A tyrosine on an acidic helix was the most distinctive residue of this site on a putative adenine-specific methylase. Beside it lay a small hydrophobic patch and a loop rich in basic residues. The structures and binding effects described here were predicted by a model, and none was measured.

Target sequence: MSVHFSSKTDNWYTPQYIIDDVCEAYGLGWFELDACASKENAKADIFYTKEDNGLTKNWSAYDSVWCNPPYGREIGKWIKKAYEESLKGAWVCMLIPSRTDTKWWHDYVMKGDITFIKGRIKFGGSKNSAPFPSALVVFDKNKMENN

Starting nanobody: QVQLVESGGGLVQAGGSLRLSCAASGRTSSIGAMGWFRQAQGKEREFVATIYWRSGRTYYTNSVKGRFTISRDDATNTVYLQMNSLKPEDTAIYYCAAALRGGFLGYDDESRYVYWGQGTQVTVSS

Numbering ran sequentially along each chain. At the start, the binder's CDR2 lay along the helix, with Y52 hydrogen-bonded to target D21, and R57 and Y59 engaging target D20. In CDR3, F104 rested against target D21, V22, A25, T115 and L136, and R112 formed a salt bridge with target D21. Each variant came from the best design so far, the parent.

The swaps W53->Y, G102->R and G106->D made the modelled interaction weaker. Binder W53 in CDR2 had only grazed target E24, while the two CDR3 glycines brushed target A25, Y17 and D21. The variant could not be placed reliably. An aspartate near target D21 might have been repelled, but that swap was not tested alone.

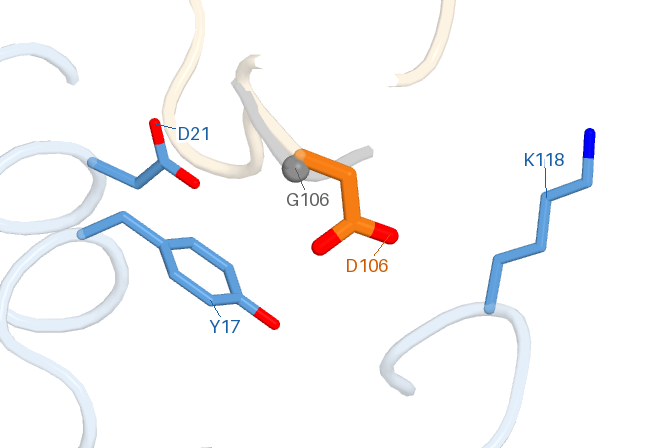
G106->D overlaid on the parent's pose, with the old residue gray, the new one orange and target Y17, D21 and K118 blue. In every panel, a dashed line is a polar contact in that particular model; some don't hold up in repeat predictions, and the text doesn't count them.

With Y59->T, G102->T and R112->V, the modelled interaction became much weaker. Binder Y59 had lain against target Q16, Y17 and D20, hydrogen-bonding to the Y17 backbone and to D20. No dependable pose emerged, but threonine was probably too short to do the same, and valine could not replace the salt bridge from R112 to target D21.

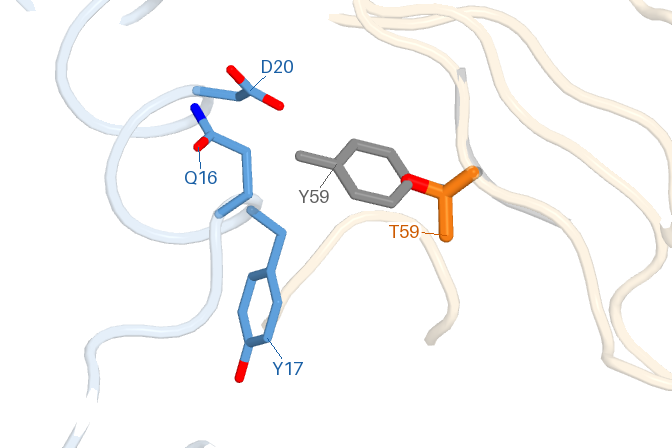
Y59->T on the parent's pose, beside target Q16, Y17 and D20.

Pairing G102->F with F104->Y in CDR3 weakened the modelled interaction. One swap put a ring where glycine had skimmed target A25, and the other added a hydroxyl to the ring that had faced target V22 and L136. Crowding or burial of a polar group was plausible, though the variant's placement was uncertain.

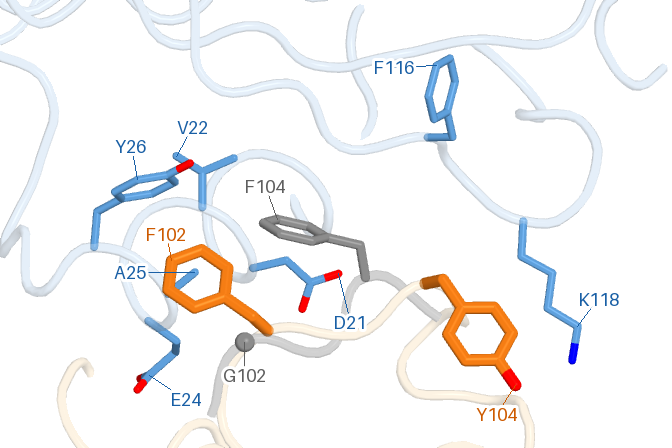
F104->Y and G102->F on the parent's pose, near target D21, V22 and A25.

R101->K and L105->G, both in CDR3, strengthened the modelled interaction, and this variant became the parent. K101 grazed target E24 as the arginine had. L105 had leaned on target K118, whereas G105 lightly touched target Y17, D21 and I117, and binder R54 gained contact with target C23. These small changes did not clearly explain the gain, although glycine may have let the loop settle more easily.

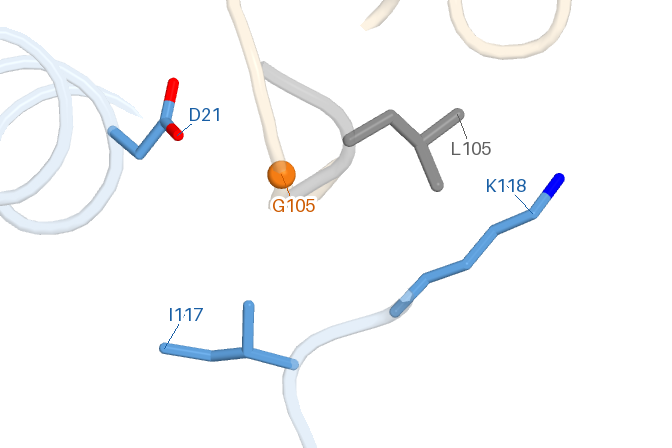
L105->G with target D21, I117 and K118.

The CDR2 swaps R57->K and Y59->F left the modelled interaction far weaker. R57 had lain against target Q16 and formed a salt bridge with D20, while Y59 hydrogen-bonded to target D20 and the Y17 backbone. The variant had no trustworthy pose. Since charge and ring were both retained, the result suggested a need for the hydroxyl, the arginine's particular shape, or both.

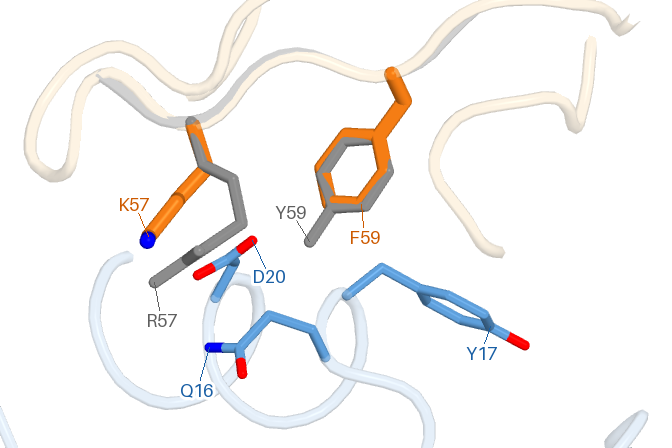
Y59->F and R57->K on the parent's pose, with target Q16, Y17 and D20.

Combining R57->Y, G102->F and S111->G also gave a much weaker modelled interaction. The swaps removed the charge that paired with target D20, added bulk near target A25 and deleted a CDR3 hydroxyl that had bonded to target K118. Without a reliable structure, any of the three remained a possible cause.

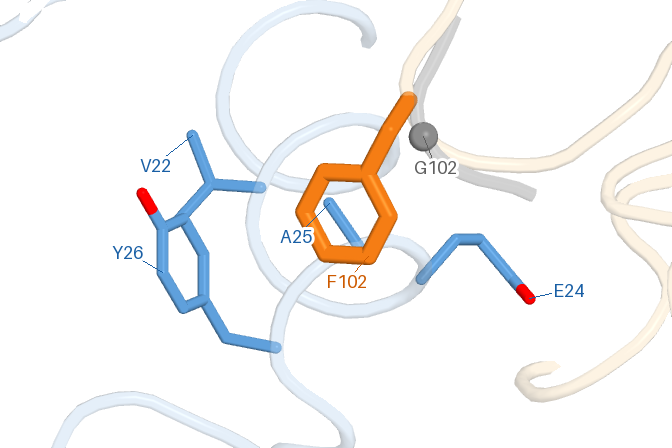
G102->F on the parent's pose, near target V22, E24, A25 and Y26.

G32->Y in CDR1 and R54->M in CDR2 weakened the modelled interaction sharply. G32 had just reached target E24, while R54 lay against target C23, G27 and L28 and made a backbone hydrogen bond to E24. The new pose was unresolved. Losing a positive charge beside an acidic helix may have hurt, as may the tyrosine's bulk.

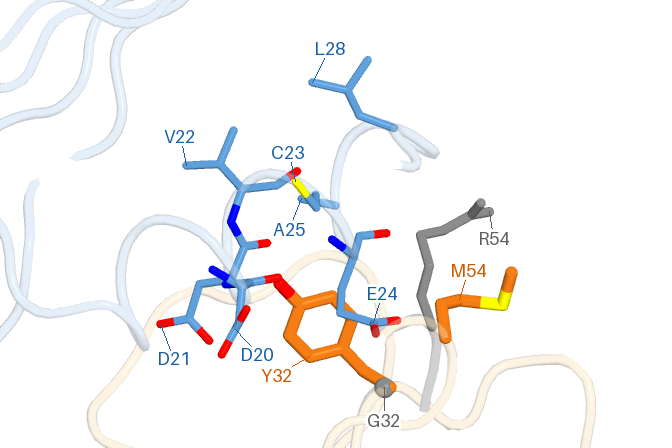
R54->M and G32->Y on the parent's pose, around target C23, E24 and L28.

After W53->R and R57->K, the modelled interaction was much weaker. In the parent, W53 made a backbone hydrogen bond to target E24 and R57 paired with target D20, but the variant's contacts could not be trusted. Extra positive charge near the acidic helix was apparently not enough, and lysine may have been a poor substitute at binder position 57.

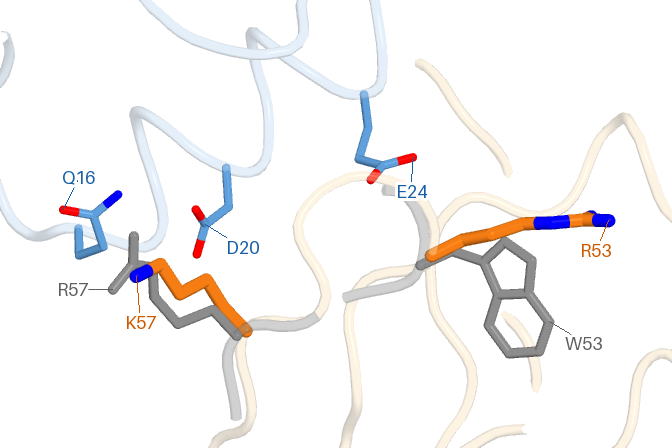
R57->K and W53->R with target Q16, D20 and E24.

W53->G, G106->Q and S111->E produced a stronger modelled interaction and were carried forward. G53 kept the backbone bond to target E24 without the indole. Where G106 had only brushed target Y17, Q106 lay against it and formed a hydrogen bond. E111 turned a hydrogen bond with target K118 into a salt bridge, and binder K101 settled against target E24. The new CDR3 contacts seemed the likeliest source of the gain.

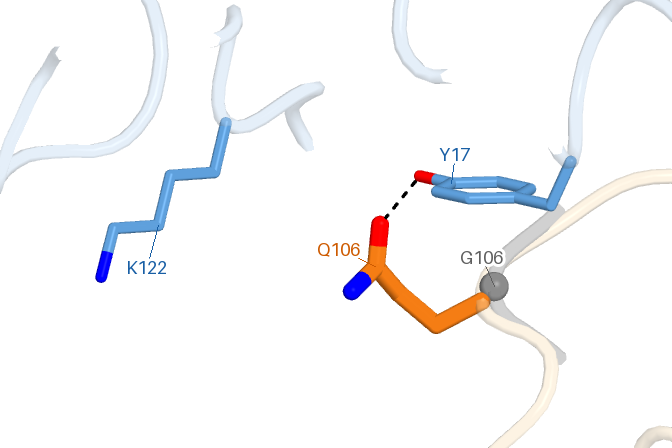
G106->Q with target Y17 and K122.

With Y52->W in CDR2 and G103->E in CDR3, the modelled interaction grew stronger, giving a new parent. Y52 had contacted target D20, D21 and E24, whereas W52 lay against Y17 and D21 and retained a hydrogen bond to D21. E103, like the glycine, hardly reached target D21. The pose shifted, bringing binder S55 against target Q16 and binder Q106 against target G119, with a hydrogen bond to the K118 backbone. Binder G53 and R54 lost their backbone bonds to target E24. The larger ring may have driven this trade, though it was not isolated.

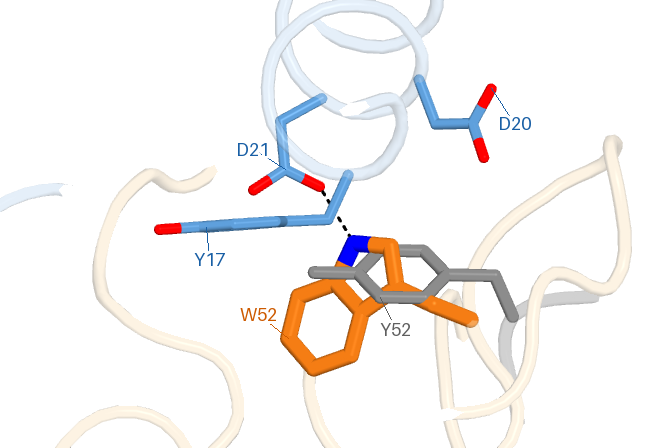
Y52->W with target Y17, D20 and D21, the old binder overlaid on the new pose.

W52->K together with G53->V made the modelled interaction far weaker. Lysine removed the ring that had covered target Y17 and D21, and valine added a branched side chain where glycine had skimmed target D20. No convincing pose was found. A complementary charge perhaps could not make up for lost aromatic packing or a crowded loop.

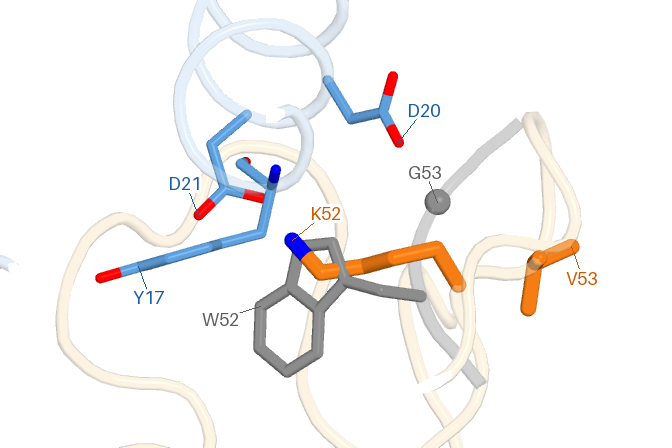
W52->K and G53->V on the parent's pose, beside target Y17, D20 and D21.

The reversions Q106->G and E111->S greatly weakened the modelled interaction. Q106 had contacted target Y17, G119 and R120 and hydrogen-bonded to Y17 and the K118 backbone, while glycine merely grazed Y17 and K118. S111 held target K118 by a hydrogen bond in place of the salt bridge. This supported the pair's importance without separating their contributions.

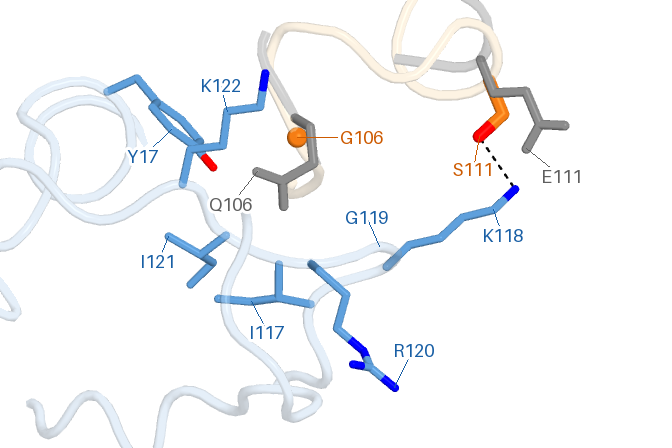
Q106->G and E111->S with target Y17 and I117 through K122.

For G53->S with G102->R, the modelled interaction came out much weaker. Yet S53 made a backbone bond to target E24, and R102 went well beyond the glycine's light contacts, lying against target A25 and Y26, pairing with D113 and hydrogen-bonding to T115. The pose shifted, however, and binder S55 lost target Q16 and D20, while binder Q106 lost its bond to the target K118 backbone. The added contacts may have displaced more valuable ones.

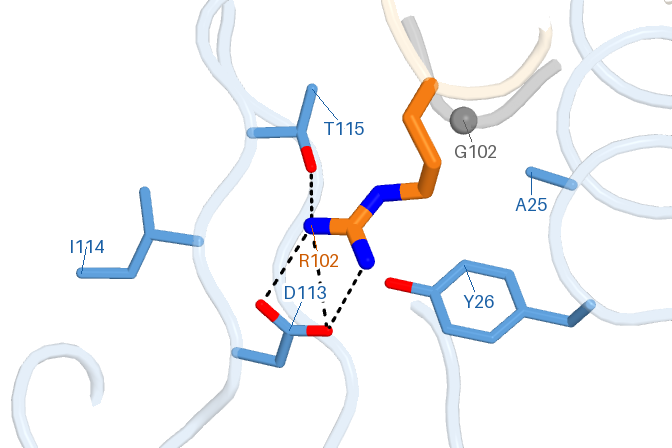
G102->R with target A25, Y26, D113 and T115, the old binder overlaid on the new pose.

G53->H and E111->Y led to a far weaker modelled interaction. H53 found no lasting partner where glycine had brushed target D20, and Y111 only grazed target K118, the glutamate's former partner. Binder E103 and R57 gained salt bridges to target K118 and D20, respectively. These apparently did not compensate, as binder Q106 also lost its packing against target Y17 and its bond to the K118 backbone, and binder S55 left target Q16.

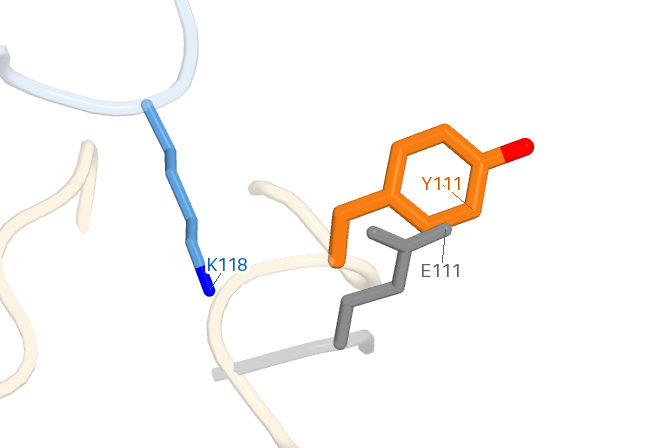
E111->Y with target K118.

Y59->F in CDR2 and D108->F in CDR3 weakened the modelled interaction severely. Y59 had hydrogen-bonded to the target Y17 backbone, and D108 had formed a salt bridge with target K122. The variant's pose was uncertain, but a phenylalanine side chain could supply neither bond, which probably accounted for the loss.

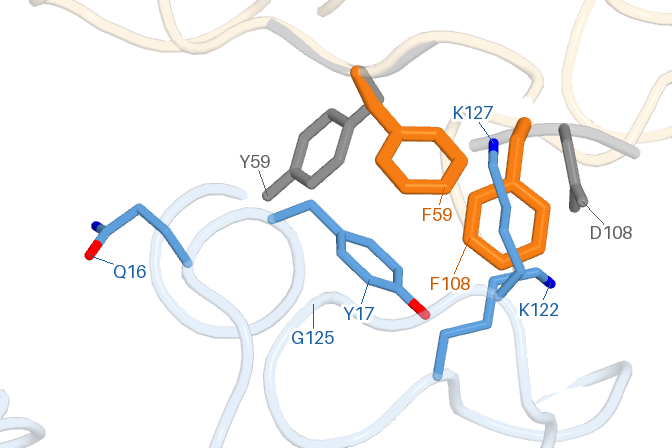
Y59->F and D108->F on the parent's pose, near target Q16, Y17 and K122.

When E103->Y was combined with F104->N, the modelled interaction got much weaker. E103 had scarcely touched target D21, whereas F104 covered the patch around target V22, A25 and L136. A small polar amide seemed a poor match for that surface, though the paired swaps and the lack of a reliable pose left this unproven.

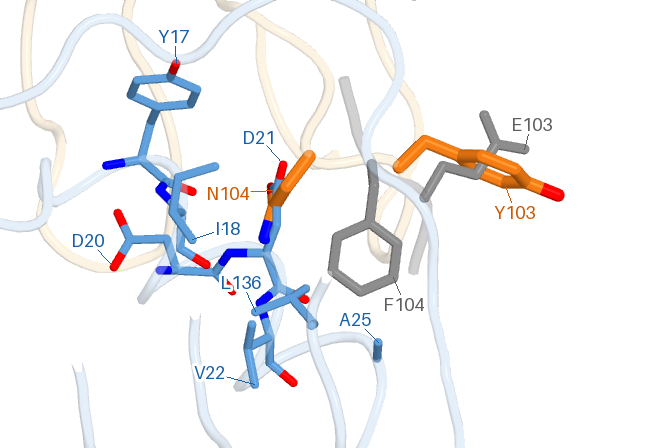
F104->N and E103->Y on the parent's pose, with target D21, V22, A25 and L136.

The variant carrying W52->Y, G105->F and Q106->G had a far weaker modelled interaction. In a shifted pose, Y52 kept the bond to target D21 but lay against D20 and E24 instead of Y17. F105 rested on target E24, and G106 made a backbone bond to target D21 in place of the glutamine's links to Y17 and the basic loop. Binder S55 lost target Q16 and D20. Moving away from target Y17 appeared costly despite the new contacts.

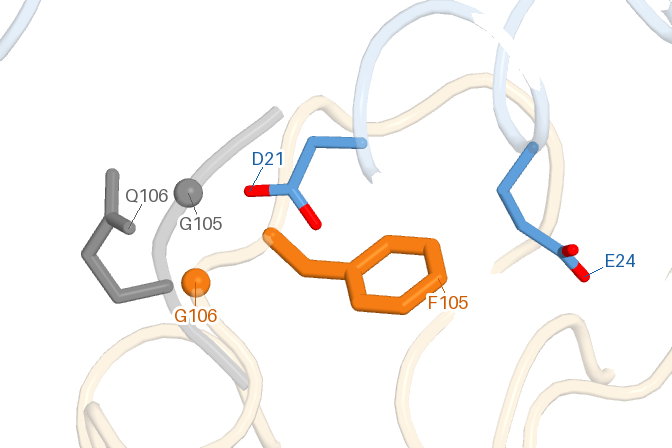
Q106->G and G105->F with target D21 and E24, the old binder overlaid on the new pose.

The best design carried Y52->W, W53->G, R101->K, G103->E, L105->G, G106->Q and S111->E. Its modelled interaction was much stronger than that of the starting nanobody, and its interface was predicted with moderate confidence.

Final nanobody: QVQLVESGGGLVQAGGSLRLSCAASGRTSSIGAMGWFRQAQGKEREFVATIWGRSGRTYYTNSVKGRFTISRDDATNTVYLQMNSLKPEDTAIYYCAAALKGEFGQYDDEERYVYWGQGTQVTVSS

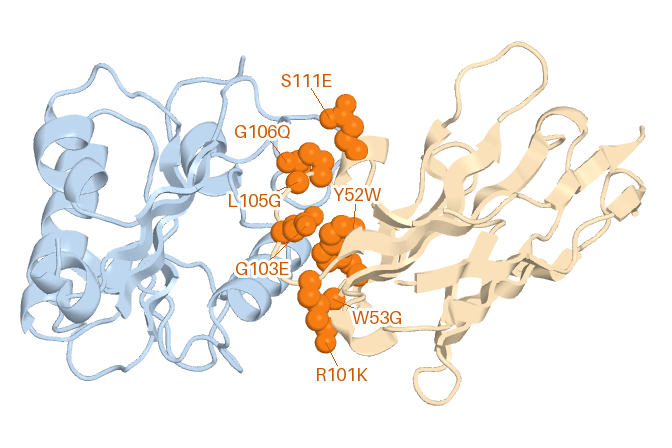
The final complex, with the target pale blue, the binder pale orange and side chains that differ from the start as orange spheres.

The predictions favored a binder that surrounded target Y17 with the aromatic W52, Y59 and Y107, with Y59 keeping its hydroxyl and the amide of Q106 reaching across to the target's basic loop. They favored a nonpolar ring at binder position 104 over target V22, A25 and L136. Charges were matched locally, with binder R112 against target D21, binder D108 and E111 against target K122 and K118, and binder R54 and R57 retained near the acidic helix.

The changes to avoid, judged from combined swaps, were enlarging binder G102, making position 104 more polar, and removing the hydrogen-bonding or acidic groups at 59, 106, 108 and 111. Extra contacts were not favored when they came at the expense of the hold on target Y17 and the K118 backbone.